Scientist: The target is a PPC domain-containing protein from Desulfurococcaceae: MKAVPLRIGEGGVVHAEIERAVASNGLKGGFITGIGGLSEADIGFYNPATREYAREHLEAGGEVIEVASLQGNYLITADGSVSVHLHIVAGLKGRVVAGHLLHGVVKPFLEVFLVETGGEVSEVFTHRAGRIR

The starting nanobody, numbered sequentially along its chain, is: QVQLVESGGGLVQAGGSLRLSCAASESISSMPSVGWFRQAPGPEREFVATIVIKSGRTYYRNSVKGRFTISRDNAKNTVYLQMNNMKPEDTAVYYCAALASVPGNTTEVELYWGQGTQVTVSS

This is the structural model for those sequences.
């Protein structure tokens, strides 16, 4: 099992930096863990009352969104693209928000480990592995 | 599916300026962010700049801060990178990248890339 450390600097878009690092290190699938800070984030969650996915936008406003947990996985899709799936637990001004991370911008940095388990991730997470961009 | 087309690359003398354009095939107003990456000879694309579409907030790699400006025109579905006071180390293929929702699933996003435009800064 190989672990690749990744430090994302201020202004980095979380998905873009992770996808780039997966590709540049030739990783084939595995999981993601991290901690750090964000200046803004969009977090998604299902609302059963409306049967729609709702989004919550967090804006740090001069503070930092404290990422207590960034968790996810990555795999290579059938067309060779990197697919990244992230959830977050984050704190801002005494409030905690958790859900699907749709967008995040780093401030001051985010420290991430990309752990390779191998191409079998695509054999198990088949609903994403067959996706074509 | 989103398609991104970069343009405006070319050869420029050190100290000169170029403006890159990234035209999107779909409305950028629904995208969380659009940004620019670059790849010099070597294995990695590096972050250059990003704009959060809804707020207009911008972020830059430290080495380009004060020289490069990212902007958007939502009506034209286009994002720009104005590059001033260019240096030989800015030489690279510049790629536009955008986050967009997966069709039919508002909680999934994917990153889309353009094909790139070459920028060369002569000393």
């Amino acid at each position: 099992m190989k672990a690749v450390p990744l430090r994302i600097g201020e202004g980095g878009v979380v998905h873009a930096e992770i996808e780039r690092a997966v590709a540049s290190n030739g990783l084939k699938g595995g999981f993601i863990t991290g901690i750090g800070g964000l200046s803004e984030a969009d977090i998604g969650f299902y609302n059963p009352a409306t049967r729609e996915y709702a989004r919550e936008h967090l804006e740090a406003g001069g503070e930092v969104i404290e990422v207590a947990s960034l968790q996810g996985n990555y795999l290579i899709t059938a067309d060779g693209s990197v697919s990244v799936h992230l959830h977050i637990v984050a704190g801002l001004k005494g409030r905690v928000v958790a859900g699907h991370l749709l967008h995040g911008v780093v401030k001051p940095f985010l420290e991430v480990f990309l752990v390779e388990t191998g191409g079998e991730v695509s054999e198990v997470f088949t609903h994403r592995a067959g996706r074509i961009r | 599916q989103v398609q991104l087309v970069e343009s405006g690359g070319g050869l420029v003398q050190a100290g000169g300026s170029l403006r890159l354009s990234c035209a999107a095939s779909e409305s950028i107003s629904s995208m969380p962010s659009v940004g620019w990456f670059r790849q010099a000879p070597g294995p990695e694309r590096e972050f250059v700049a990003t704009i959060v579409i809804k707020s207009g907030r911008t972020y830059y790699r430290n080495s380009v801060k004060g020289r490069f400006t990212i902007s958007r025109d939502n009506a034209k579905n286009t994002v720009y990178l104005q590059m001033n006071n260019m240096k030989p180390e800015d030489t690279a293929v510049y790629y536009c990248a955008a986050l967009a929702s997966v069709p039919g699933n508002t909680t999934e996003v994917e990153l889309y890339w353009g094909q790139g435009t070459q920028v060369t800064v002569s000393s």

Colleague: All the structures and binding outcomes here come from computation, not measurement.

Scientist: What does T107S, in the binder's CDR3, do?

Colleague: Computed binding holds level. Binder Thr107 rests against target Tyr53 and makes a backbone hydrogen bond to target His100. Serine, a methyl group smaller, loses the Tyr53 contact but keeps the bond, so that methyl seems to add little. The starting sequence remains the working design.

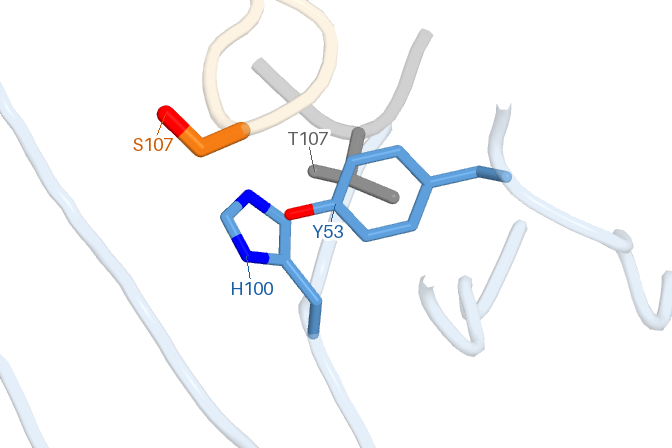
T107S near target Tyr53 and His100, with the old binder laid onto the new pose, the old side chain gray, the new one orange and target residues blue. Only one of the repeated predictions is pictured each time, with dashes for its possible hydrogen bonds; a bond that most other predictions lack is treated as absent in the text.

Scientist: What about T50K/V52N, in CDR2?

Colleague: That pair ranks worse and is dropped. Binder Thr50 touches target Val13, and binder Val52 lies against target Glu40 and His103. The variant has no reliable placement, so its contacts are unknown. A long charged side chain and a polar amide may suit these packing sites poorly, but neither swap can be singled out.

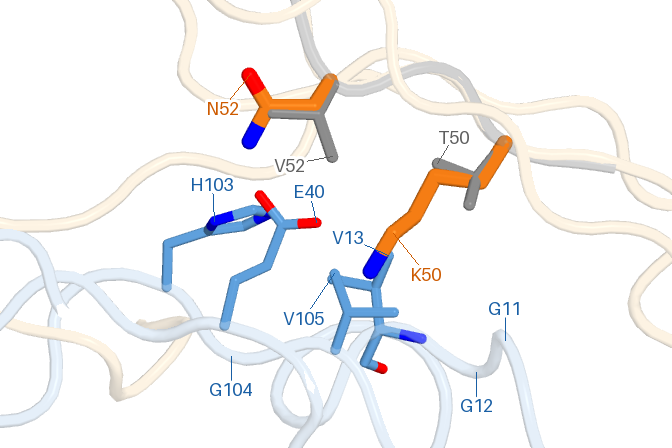
T50K/V52N laid onto the earlier design's pose, near target Val13, Glu40 and His103.

Scientist: Back in CDR3, how does E110R/L111Q fare?

Colleague: Computed binding goes down, so the working design stays. Binder Glu110 forms salt bridges with target Arg131 and Arg133. Binder Leu111 leans on Ala16 and Glu19 in a target helix, and makes a backbone hydrogen bond to target Arg133. The variant's pose is too uncertain to show what replaces these contacts.

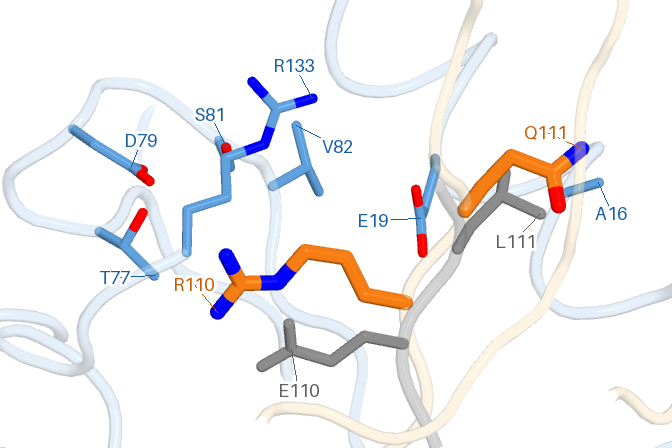
E110R/L111Q, with target Ala16, Glu19, Asp79, Ser81 and Arg133.

Scientist: And E110R alone?

Colleague: It ranks far better and becomes the working design. Arginine gives up both salt bridges and settles against Ser83 on a target strand. Binder Glu108 gains a hydrogen bond to that serine, binder Leu111 gains a backbone hydrogen bond to target Glu19, and framework Phe37 reaches target Glu17. Some packing on target Glu40, Leu102 and His103 is lost.

The charge reversal may let the loop sit more comfortably, though the contacts don't fully explain so large a gain. The comparison also points to L111Q as the liability in the previous step.

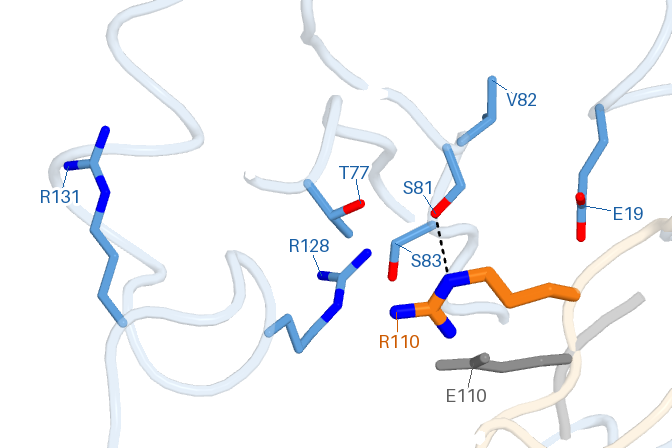
E110R, with target Glu19, Ser81, Ser83 and Arg131.

Scientist: From there, what happens with R110W/L111I?

Colleague: The pair is computed to be strongly unfavorable, and it isn't kept. Binder Arg110 touches target Ser83, while binder Leu111 lies along the target helix at Ala16, Glu19 and Arg20. No dependable pose emerges after the swaps. A bulky indole, the lost charge or isoleucine's branching near the backbone could each disturb the loop.

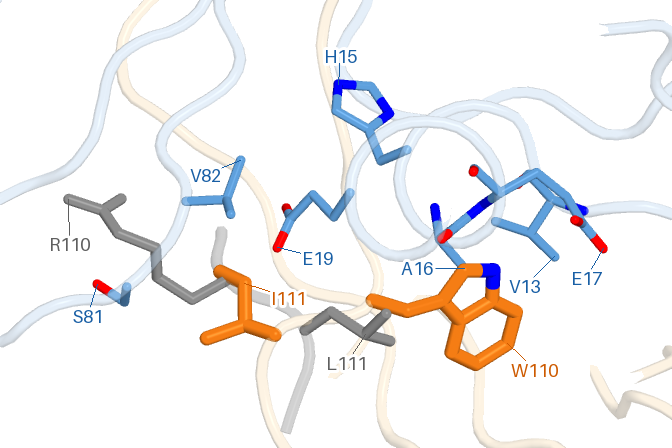
R110W/L111I laid onto the earlier design's pose, near target Ala16, Glu19, Ser81 and Val82.

Scientist: What does T107V give?

Colleague: The ranking barely moves, so threonine stays. Valine replaces the hydroxyl with a methyl, keeps the contact with target Tyr53 and adds target Leu102. With serine also neutral, this binder position appears to tolerate small side chains, polar or not.

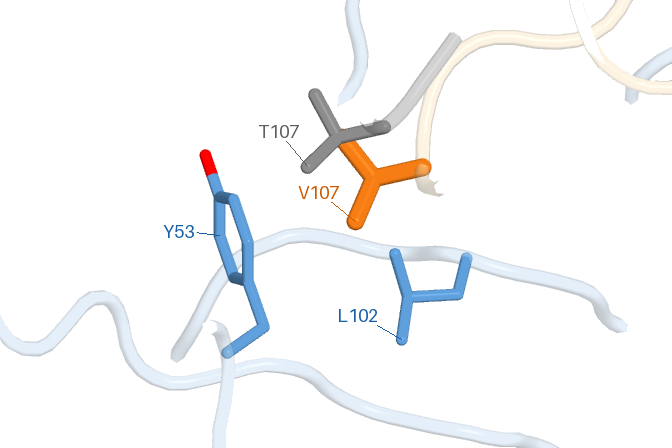
T107V, with target Tyr53 and Leu102.

Scientist: How about P32F/N105S, spanning CDR1 and CDR3?

Colleague: Computed binding goes up, and both swaps enter the working design. Binder Pro32 touches only target His103, whereas phenylalanine spreads across target Asp42, Arg55, Leu102 and His103. Binder position 105 makes no lasting contact either way. Elsewhere, binder Val52 regains target Glu40, while binder Arg57 loses its salt bridge to it.

A broad ring covering more of the target's strands is the plausible explanation, but no variant separates the two swaps.

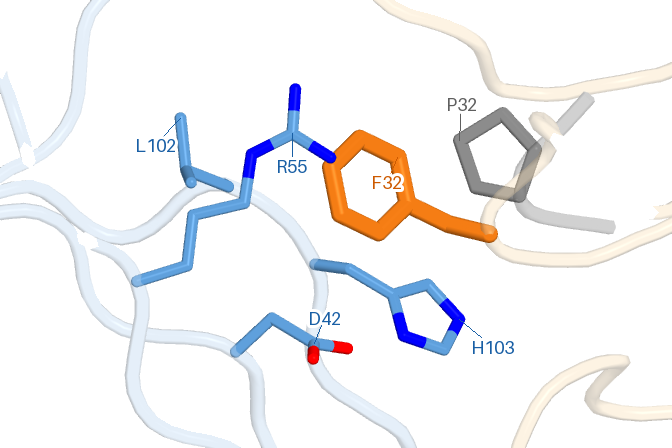
P32F, with target Asp42, Arg55, Leu102 and His103.

Scientist: What comes of L99R/T106D, both in CDR3?

Colleague: It ranks far worse and is set aside. Like the leucine, binder Arg99 touches target His15 and His103, and it adds a salt bridge to target Glu19. Binder position 106 contacts target Tyr53 before and after. However, binder Phe37, Glu44 and Thr50 lose contacts with target Ala16, Ser24 and Val13, respectively. Stripping water from the new charges may cost more than the salt bridge returns.

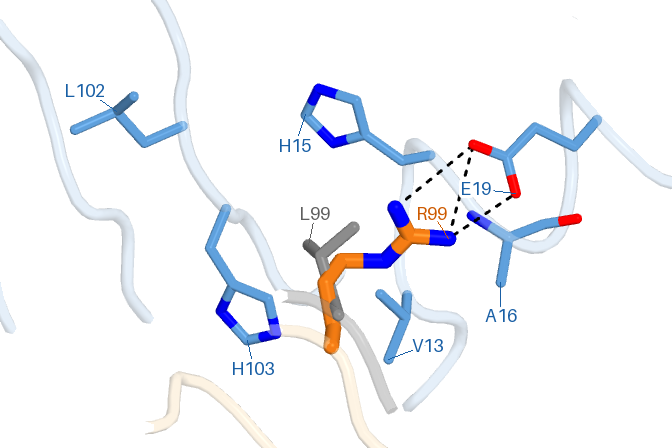
L99R, with target His15, Glu19 and His103.

Scientist: And S55H, in CDR2?

Colleague: That swap is computed to be unfavorable, so serine stays. Binder Ser55 hydrogen-bonds to target Glu40. Histidine keeps that partner and adds bonds to target His57 and Glu59, so the contacts don't explain the decline. Perhaps fitting a larger ring among these polar groups carries a cost.

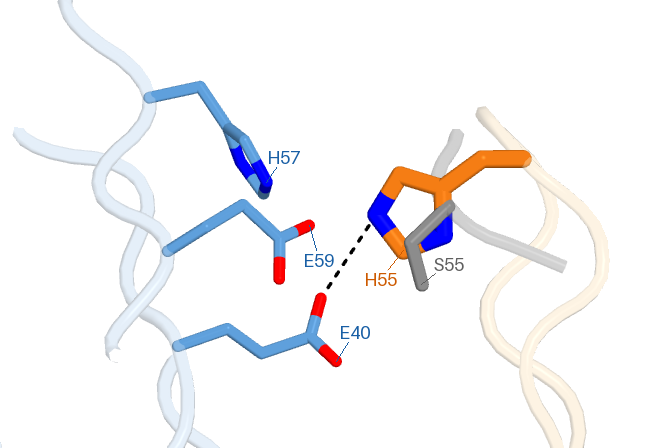
S55H, with target Glu40, His57 and Glu59.

Scientist: What does R57K do in the same loop?

Colleague: Computed binding is essentially unchanged, and arginine is retained. Binder Arg57 has a salt bridge to target Glu59, while lysine only grazes target Glu40 and Glu59. That bridge seems to matter little, at least while a positive charge remains nearby.

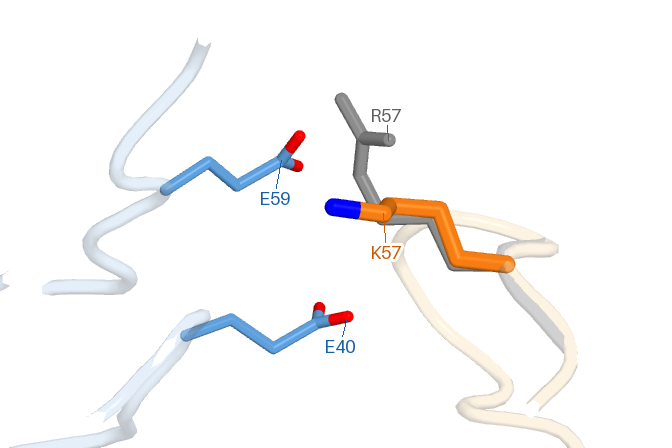
R57K, with target Glu40 and Glu59.

Scientist: And the same exchange in CDR3, R110K?

Colleague: It ranks about level, so arginine stays here too. In the current working design, binder Arg110 forms a salt bridge with target Asp79, and lysine reproduces it. Either long, positive side chain appears to serve.

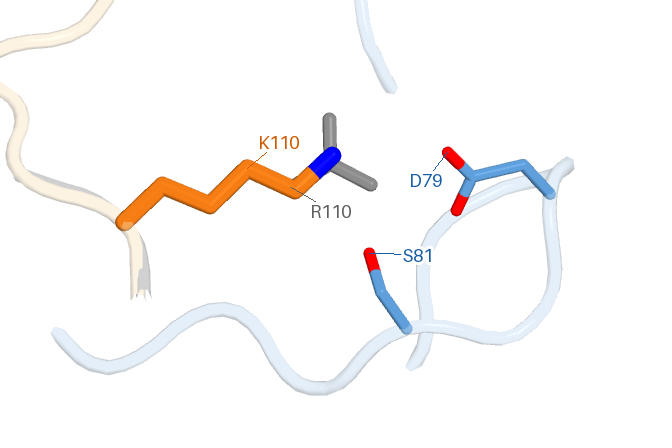
R110K, with target Asp79 and Ser81.

Scientist: Next door, how does V109F fare?

Colleague: Computed binding goes down sharply, and valine is kept. Binder Val109 nestles against target His15 and Leu102, but phenylalanine holds only Leu102. Binder Ser101 loses its hydrogen bond to target Arg55, framework Glu44 leaves target Ser24, and binder Thr106 picks up target Arg51 and Glu52. The ring is probably too large for the site and displaces the loop.

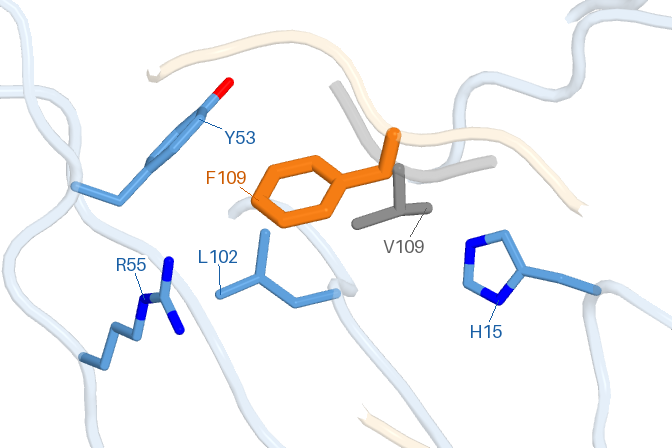
V109F, with target His15, Tyr53, Arg55 and Leu102.

Scientist: What about V52Y/S101F, in CDR2 and CDR3?

Colleague: Together they are computed to be neutral, and neither is carried forward. Binder Tyr52 keeps valine's contacts with target Glu40 and His103, extends to Ala41, Asp42, His57 and Val105, and hydrogen-bonds to Ala41 and Asp42. Binder Phe101 trades serine's hydrogen bond to target Arg55 for packing against Arg55 and Leu102. Meanwhile, binder Ser33 loses its hydrogen bond to target His103, so gains and losses may cancel.

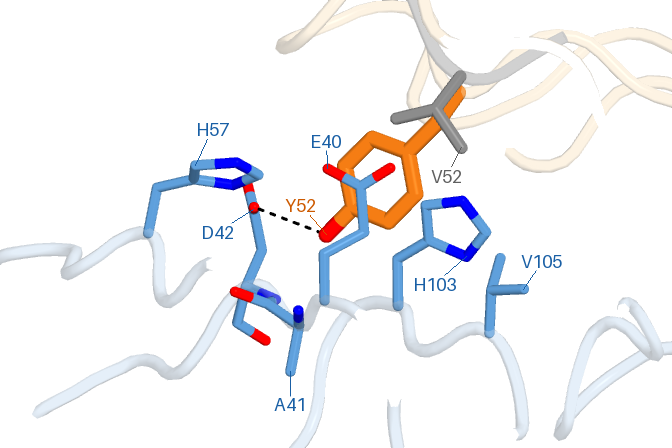
V52Y, with target Glu40, Ala41, Asp42, His57, His103 and Val105.

Scientist: What happens with S101L/L111T, both in CDR3?

Colleague: This step ranks better and becomes the working design. Binder Leu101 gives up serine's hydrogen bond and only brushes target Arg55 and Leu102. Binder Thr111 keeps leucine's contact with target Ala16, and replaces its packing against Glu19 with backbone and side-chain hydrogen bonds. Binder Glu108 also regains its bond to target Ser83, though framework contacts with target Ala16 and Ser24 go.

A short hydroxyl side chain may fit this helix in a way the longer glutamine does not, but the credit belongs to the pair.

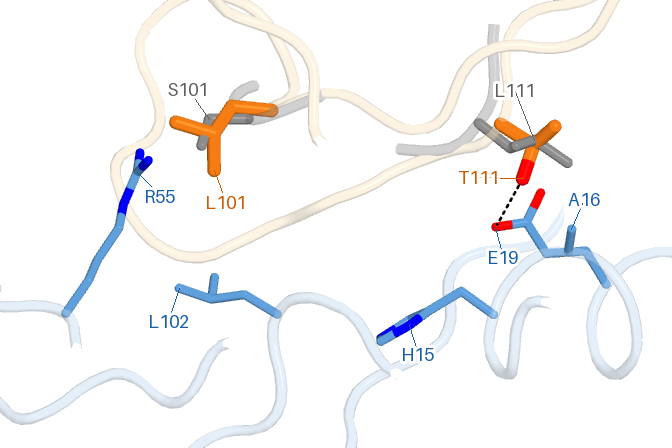
S101L/L111T, with target Ala16, Glu19, Arg55 and Leu102.

Scientist: And F32Y/Y59P, in CDR1 and CDR2?

Colleague: Computed binding goes down, so neither is kept. Binder Tyr32 retains phenylalanine's contacts except target Arg55. Binder Tyr59 covers target Gly11, Ser39, Glu40 and Val105 and hydrogen-bonds to Ser39 and Glu40, whereas proline touches only Gly11. Binder Ser33 also loses its bond to target His103. Removing the ring and hydroxyl at 59 is the likelier cause, though it isn't isolated.

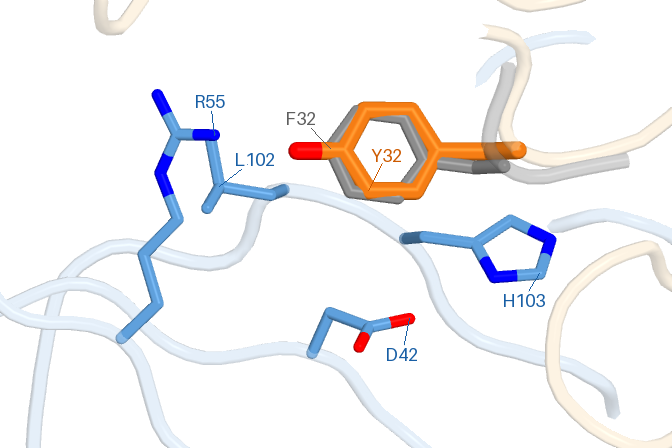
F32Y, with target Asp42, Arg55, Leu102 and His103.

Scientist: Which design ranks best overall?

Colleague: The one carrying P32F/S101L/N105S/E110R/L111T, which ranks far better than the start and has a confidently predicted interface.

Its sequence is: QVQLVESGGGLVQAGGSLRLSCAASESISSMFSVGWFRQAPGPEREFVATIVIKSGRTYYRNSVKGRFTISRDNAKNTVYLQMNNMKPEDTAVYYCAALALVPGSTTEVRTYWGQGTQVTVSS

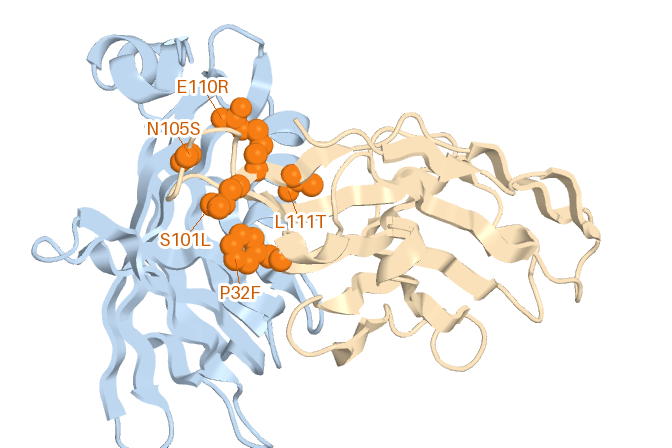
The whole final complex, with the target pale blue, the binder pale orange and side chains that differ from the start as orange spheres.

Scientist: So what does this target want from a binder?

Colleague: Most clearly, the predictions favor a long positive side chain, arginine or lysine, over glutamate at binder position 110, near target Asp79, Ser81 and Ser83. They also favor compact, nonpolar valine at 109, against target His15 and Leu102, and small serine at 55, beside target Glu40.

Paired swaps give more tentative support to phenylalanine at binder position 32 over the target's strands, tyrosine at 59 bonding to target Ser39 and Glu40, leucine at 99 against target His15 and His103, and threonine at 111 bonding to target Glu19. Binder positions 57 and 107 tolerate conservative changes.

The predictions argue against phenylalanine at 109, histidine at 55 and glutamine at 111, and against the pairs T50K/V52N, L99R/T106D, R110W/L111I and F32Y/Y59P. Extra contacts alone don't reliably raise computed binding, and matching size and charge to each site appears to matter more.